# Design review of a nanobody against bacterial acylphosphatase

This site on bacterial acylphosphatase posed a problem of mixed chemistry. Its strands displayed hydrophobic side chains among acidic, basic and neutral polar ones, so a binder had to cover nonpolar surface without burying polar groups unpaired.

Target sequence: MTTVNLIVKGKVQGVFFRAEAKENADKLGVKGWIKNQPDGNVEIMAKGSQEAIDAFIAWCRKGSKRAAVTDVIVTPLHLEDFGSFDIIR

Starting nanobody (VHH): EVQLVESGGGLVQPGGSLRLSCAASGSLFGMIVMAWYRQAPGKGRELVAGIFISGTILYADSVKGRFTISRDNAKNTLYLQMNSLRPEDTAVYYCAFSRRLPGARVASTYWGQGTLVTVSS

Predicted structure:
Amino acid sequence: MTTVNLIVKGKVQGVFFRAEAKENADKLGVKGWIKNQPDGNVEIMAKGSQEAIDAFIAWCRKGSKRAAVTDVIVTPLHLEDFGSFDIIR
Amino acid sequence: EVQLVESGGGLVQPGGSLRLSCAASGSLFGMIVMAWYRQAPGKGRELVAGIFISGTILYADSVKGRFTISRDNAKNTLYLQMNSLRPEDTAVYYCAFSRRLPGARVASTYWGQGTLVTVSS
Repeated sequence: MTTVNLIVKGKVQGVFFRAEAKENADKLGVKGWIKNQPDGNVEIMAKGSQEAIDAFIAWCRKGSKRAAVTDVIVTPLHLEDFGSFDIIR
Repeated sequence: EVQLVESGGGLVQPGGSLRLSCAASGSLFGMIVMAWYRQAPGKGRELVAGIFISGTILYADSVKGRFTISRDNAKNTLYLQMNSLRPEDTAVYYCAFSRRLPGARVASTYWGQGTLVTVSS
């Protein structure tokens, strides 16, 4: 199991990024949370198998249909389990 | 290079308090998260609390309401106030700073040497 923090930069707020990210995370079995940040970035905490996390990161670099992702910063962590993948407001 | 030095560990009775400090030196450019981890005997290292550059603060469920993480940016120092300590909090506590170097897709994590906290009557 692998836990990462992701900071997603670009045109990523107000473009359904969080909703599509949750859909993708649920399909991959990735747990954690996703939150818009005041600076315009999206922050994600994600836990899953290495394969699931790699696939989720790849999706994040592509982004939702309306998003224009310019950077995804990956920070590895050692964090306890999550029960679900949640959007935090 | 980032150098991290923890202090404030020691022996304390159950219900007691300790305050851990982590002094950071070197370049903090690209800092993403400053965190406390702990490793109990026979267990893996686990996150206790973290402060992200975004302003997000996380706590492990086992310490919520008892521990408070804070930082002093002027002193480049991270703190962990530990209240209502229990024997299961006994561990080596490590300070960890993660930063993204220019061009890197993955942040690098720097670890301190650790400070021992023992909670026993």

All structures and binding effects were computed rather than measured. Numbering is sequential along each chain and follows no antibody scheme. Every change was made in the binder, and each variant was built on and compared with the best design so far, called the reference.

1. The first variant combined I to V at position 32 in CDR1 with F to G at position 52 in CDR2. The isoleucine had touched target I7 and I73, and the phenylalanine target N5 and L77. Carrying both changes, the binder formed a far weaker predicted interaction than the starting design. No reliable pose emerged, although lost nonpolar bulk was a plausible cause.

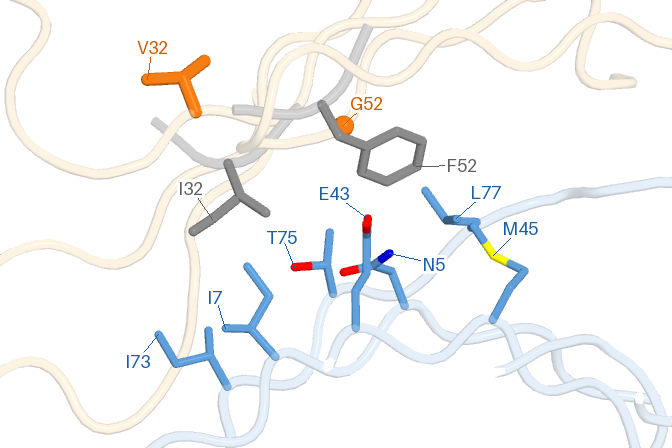
I to V at position 32 and F to G at position 52 are overlaid on the earlier pose near target I7 and L77, with old side chains gray, new ones orange and target residues blue. Only one of the repeated predictions is pictured each time, with dashes for its possible hydrogen bonds; only those that persist from model to model count as bonds in the text.

2. T to D at position 56 came with S to R at position 98 in CDR3. The threonine had rested on target W33 and hydrogen-bonded to E43, while the serine grazed target T75. With these changes, the modelled interaction was severely undermined. The binder could not be placed confidently; repulsion from E43 or crowding by arginine may have contributed.

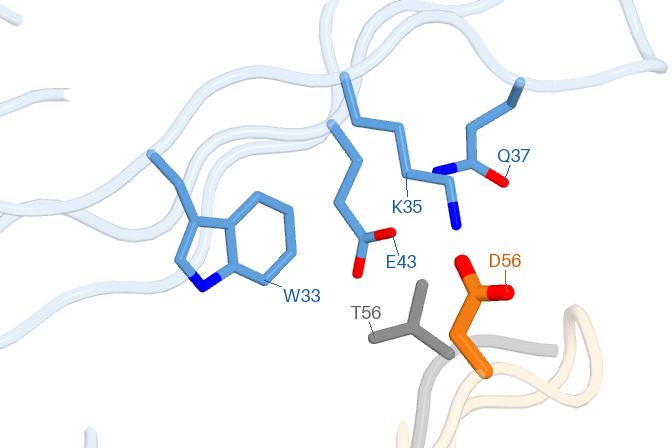
T to D at position 56 is overlaid on the earlier pose near target W33 and E43.

3. S to T at position 98 altered only the residue grazing target T75. This greatly worsened predicted binding. No dependable pose was available to explain why an added methyl group cost so much.

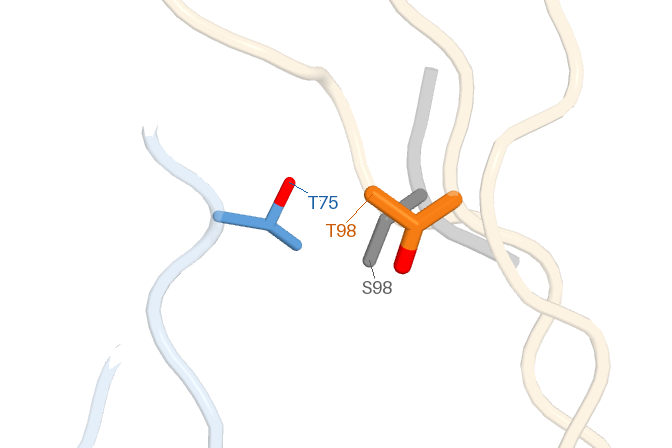
S to T at position 98 is shown beside target T75.

4. S to V at position 54 accompanied L to M at position 58. The serine had touched target Q37 and hydrogen-bonded to E43, and the leucine had met target M45. The pair likely disfavored complex formation by a wide margin. The pose was uncertain, and the missing hydroxyl was only one possible cause.

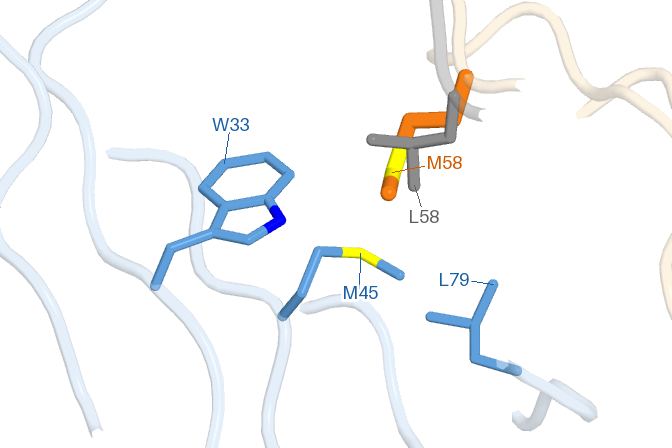
L to M at position 58 appears with target W33, M45 and L79.

5. I to Q at position 32 replaced the side chain lying against target I7 and I73. Carrying it, the binder formed a stronger predicted interaction and became the reference. Glutamine touched target I73 and T75, and binder V33 also reached T75, suggesting that CDR1 sat better against that strand.

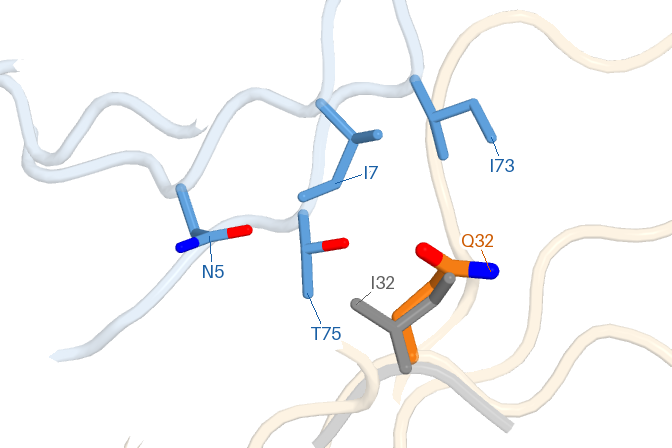
I to Q at position 32 appears with target I7, I73 and T75.

6. I to V at position 53 was paired with A to T at position 107. The isoleucine had no consistent partner, while the alanine touched target T75 and shared a backbone hydrogen bond with V74. The modelled interaction was essentially undisturbed, and neither change was kept. Threonine added a hydrogen bond to T75, perhaps offset by binder Q32 losing contact there.

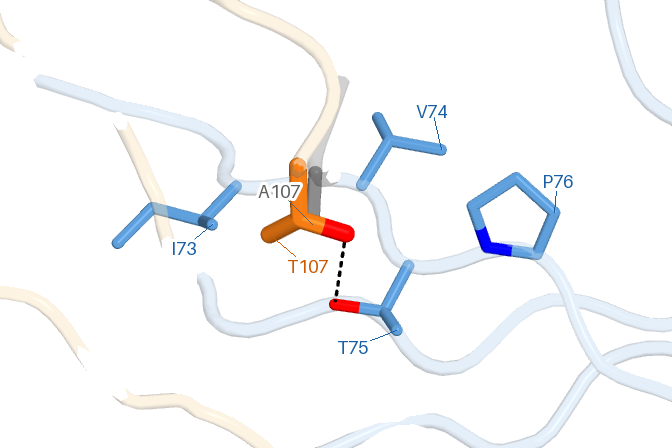
A to T at position 107 appears with target V74 and T75.

7. R to T at position 105 came with V to E at position 106. The arginine had bonded backbone to backbone with target V74 and touched R61 despite their like charges; the valine lay against target V74 and P76. The pair worsened predicted binding. Glutamate kept the valine's contacts, but threonine lost the backbone bond, which may have outweighed any relief of repulsion.

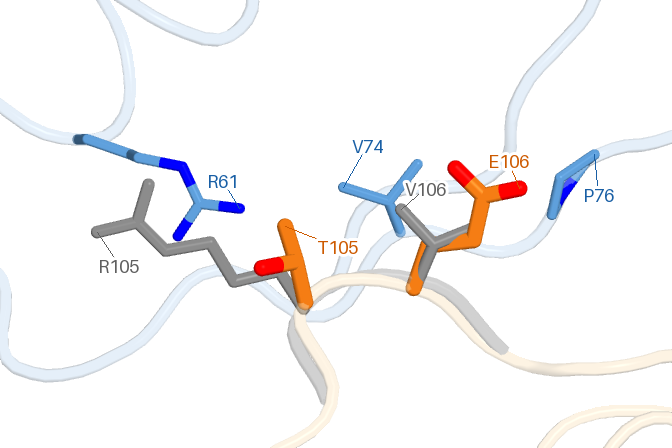
R to T at position 105 and V to E at position 106 appear with target R61, V74 and P76.

8. A to T at position 107 was tried alone, where alanine had engaged target V74 and T75. It likely left complex formation about unaffected and was not kept. Again a hydrogen bond to T75 appeared as binder Q32 lost its contact there, suggesting an even trade.

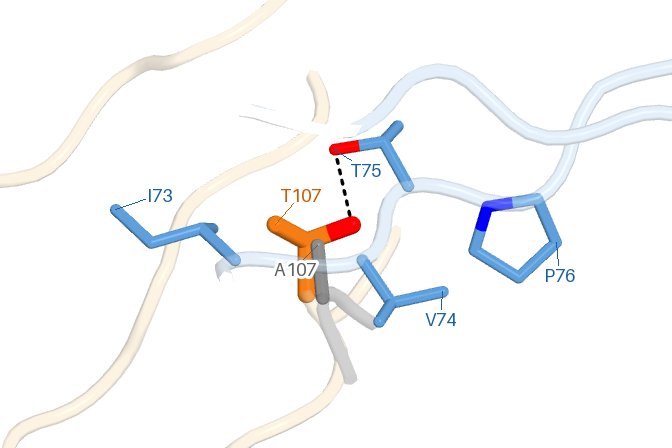
A to T at position 107 is shown along target I73 to P76.

9. Q to Y at position 32 joined A to T at position 107. The glutamine had touched target I73 and T75, and the alanine V74 and T75. Carrying both, the binder formed a stronger predicted interaction and became the reference. Tyrosine covered target I7 and I73 and hydrogen-bonded to K9, threonine hydrogen-bonded to target T75 and the V74 backbone, and binder I53 reached target I7. Since the threonine alone had been neutral, the aromatic ring probably drove the gain, possibly with its help.

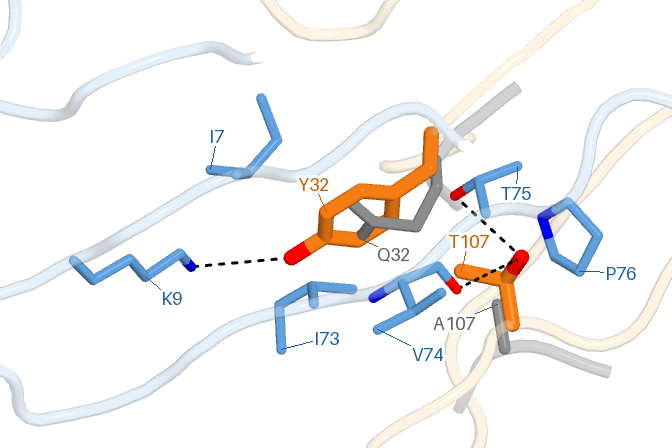
Q to Y at position 32 and A to T at position 107 appear with target I7, K9, I73 and T75.

10. I to V at position 53 accompanied A to G at position 104. The isoleucine had leaned on target I7, and the alanine only brushed target I73. With these changes, the modelled interaction was badly undermined. No trustworthy pose remained, leaving reduced packing and a looser CDR3 as conjectures.

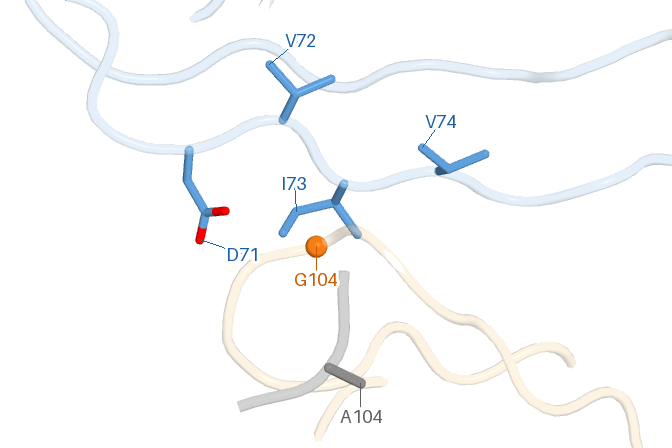
A to G at position 104 is overlaid on the earlier pose near target D71 to V74.

11. L to I at position 28 came with V to L at position 33. The former site had no lasting contact, and the latter touched target T75. The pair improved predicted binding, and both entered the reference. Binder L33 still met T75, while binder S54 lost some packing, so the contacts did not explain the gain.

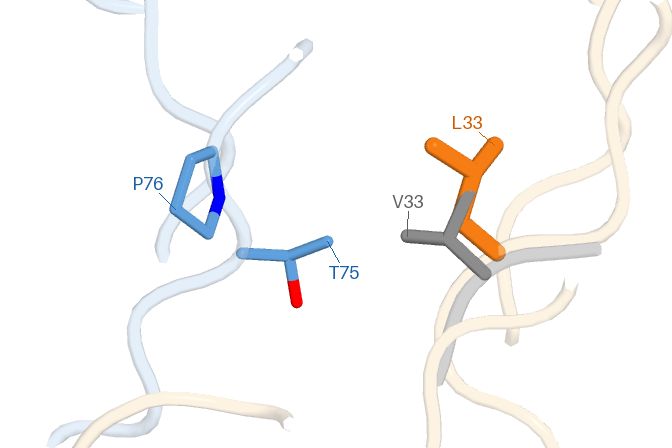
V to L at position 33 appears with target T75 and P76.

12. Y to S at position 32 was combined with R to D at position 100. The tyrosine had covered target I7 and I73; the arginine, near target K9, had touched I73 and formed a salt bridge with D71. The pair likely disfavored complex formation strongly. Serine only skimmed the surface, and aspartate kept I73 without the salt bridge. Either loss could have mattered.

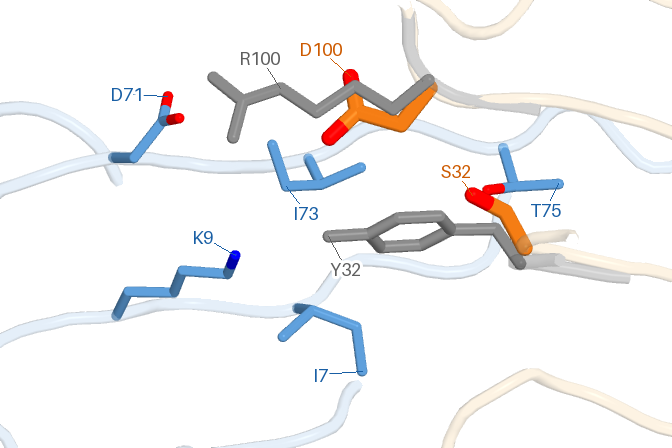
Y to S at position 32 and R to D at position 100 appear with target I7, D71 and I73.

13. F to L at position 52 accompanied R to M at position 100. The ring had spanned target N5, M45 and L77, and the arginine had engaged target D71 and I73. Carrying both changes, the binder formed a far weaker predicted interaction. Leucine retained only N5 and methionine only I73, so lost packing and lost charge pairing were both candidate causes.

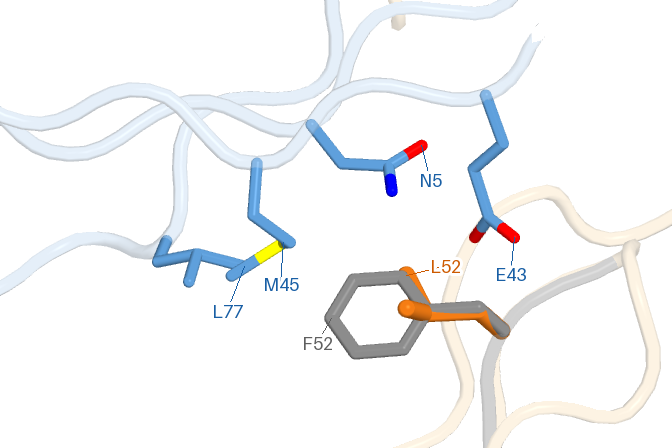
F to L at position 52 appears with target N5, M45 and L77.

14. Y to I at position 32 put the starting residue where tyrosine had covered target I7 and I73. Due to this change, the modelled interaction was severely undermined. Isoleucine reached only I7, which binder I53 no longer touched. The ring apparently both bridged the strands and supported neighboring packing.

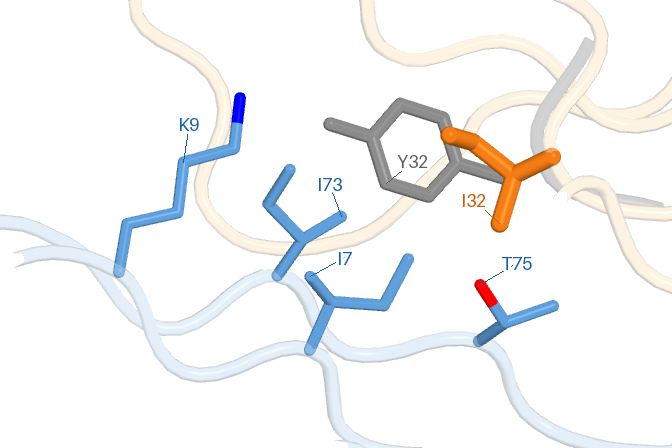
Y to I at position 32 appears with target I7 and I73.

15. I to F at position 53 came with S to N at position 54. The isoleucine had touched target I7, and the serine had hydrogen-bonded to target E43. The pair worsened predicted binding. Phenylalanine still met I7, asparagine touched target Q37 and bonded to D39 instead, and binder T56 gained a bond to target K35. These contacts perhaps failed to replace the bond to E43, or the ring fitted poorly.

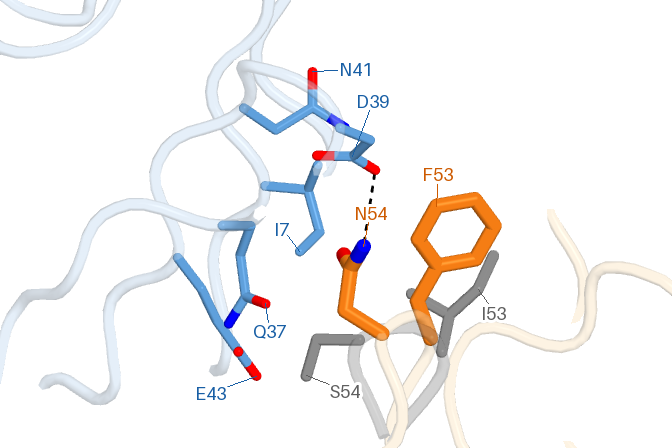
I to F at position 53 and S to N at position 54 appear with target I7, D39 and E43.

16. Y to I at position 32 was paired with T to A at position 107. The tyrosine had covered target I7 and I73, and the threonine had hydrogen-bonded to target V74 and T75. Together they likely disfavored complex formation heavily. Isoleucine shifted to T75, and alanine kept the backbone pairing but lacked the hydroxyl's bonds. Judging from variant 14, removing tyrosine could have sufficed.

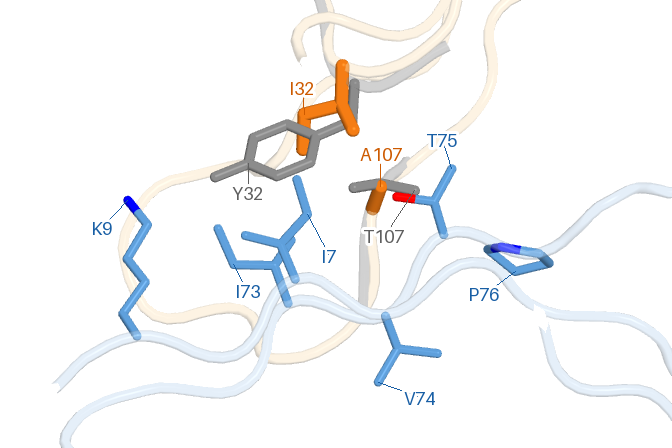
Y to I at position 32 and T to A at position 107 appear with target I7, I73, V74 and T75.

17. F to S at position 52 accompanied T to N at position 107. The phenylalanine had touched target N5, M45 and L77, and the threonine V74 and T75. Carrying both changes, the binder formed a far weaker predicted interaction. Serine hydrogen-bonded to target E43 and asparagine still engaged V74 and T75, suggesting that polar contacts could not replace the ring, although neither change was isolated.

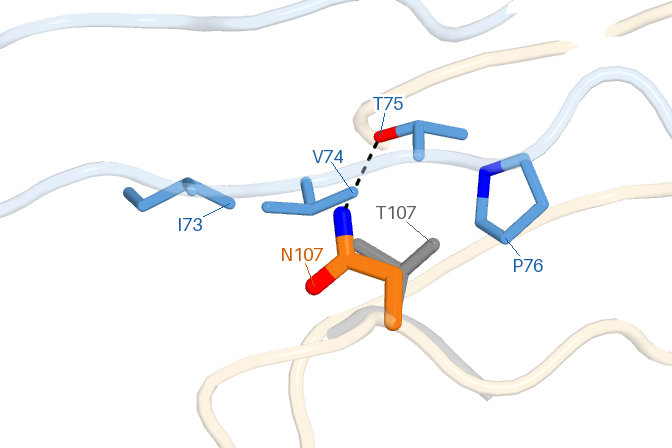
T to N at position 107 appears with target V74 and T75.

18. F to N at position 52 alone replaced the ring lying against target N5, M45 and L77. Due to this change, the modelled interaction was greatly undermined. No convincing pose was found; a small amide presumably could not cover this largely nonpolar patch.

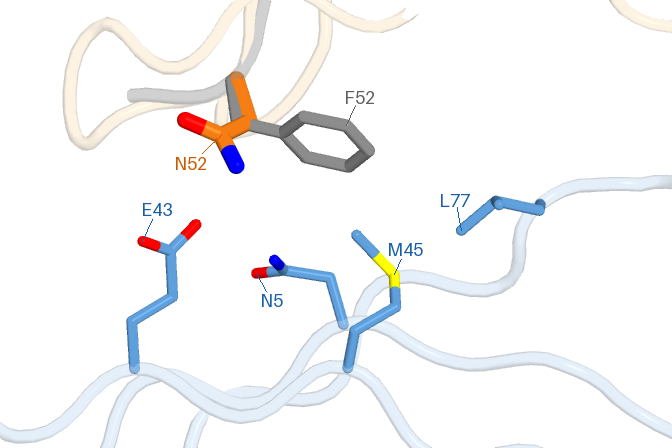
F to N at position 52 is overlaid on the earlier pose near target N5, M45 and L77.

Variant 11 was the best overall, with a confidently modelled interface and far better predicted binding than the start. It carried the new binder residues I28, Y32, L33 and T107.

Final sequence: EVQLVESGGGLVQPGGSLRLSCAASGSIFGMYLMAWYRQAPGKGRELVAGIFISGTILYADSVKGRFTISRDNAKNTLYLQMNSLRPEDTAVYYCAFSRRLPGARVTSTYWGQGTLVTVSS

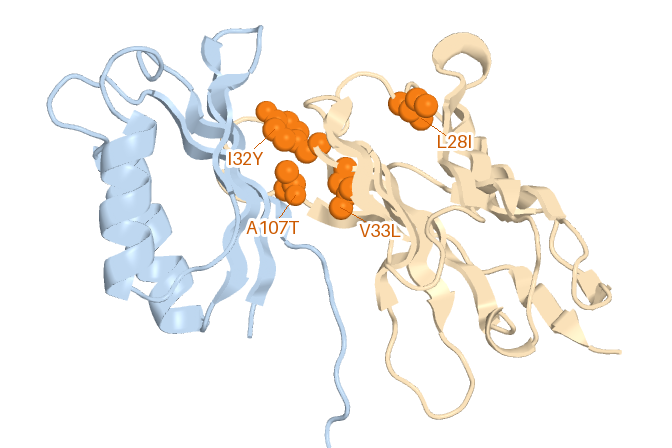
The final complex shows the target in pale blue and the binder in pale orange, with side chains that differ from the start as orange spheres.

The predictions favored aromatic residues over the nonpolar patches: binder Y32 across target I7 and I73, and binder F52 against target N5, M45 and L77. Beside them, binder I53 and L33 supplied aliphatic contact with target I7 and T75, respectively.

The favored polar arrangement rested on less direct evidence, mostly paired changes. It placed the small hydroxyl side chains of binder S54 and T56 at target E43, and the positive charge of binder R100 at target D71. Binder positions 105 and 107 paired with the backbone of target V74, while the framework met the target loop from L77 to F82.

The predictions argued against giving up either ring, enlarging binder S98, or accepting changes that broke the salt bridge or backbone pairing. An added hydrogen bond was not by itself enough to improve predicted binding.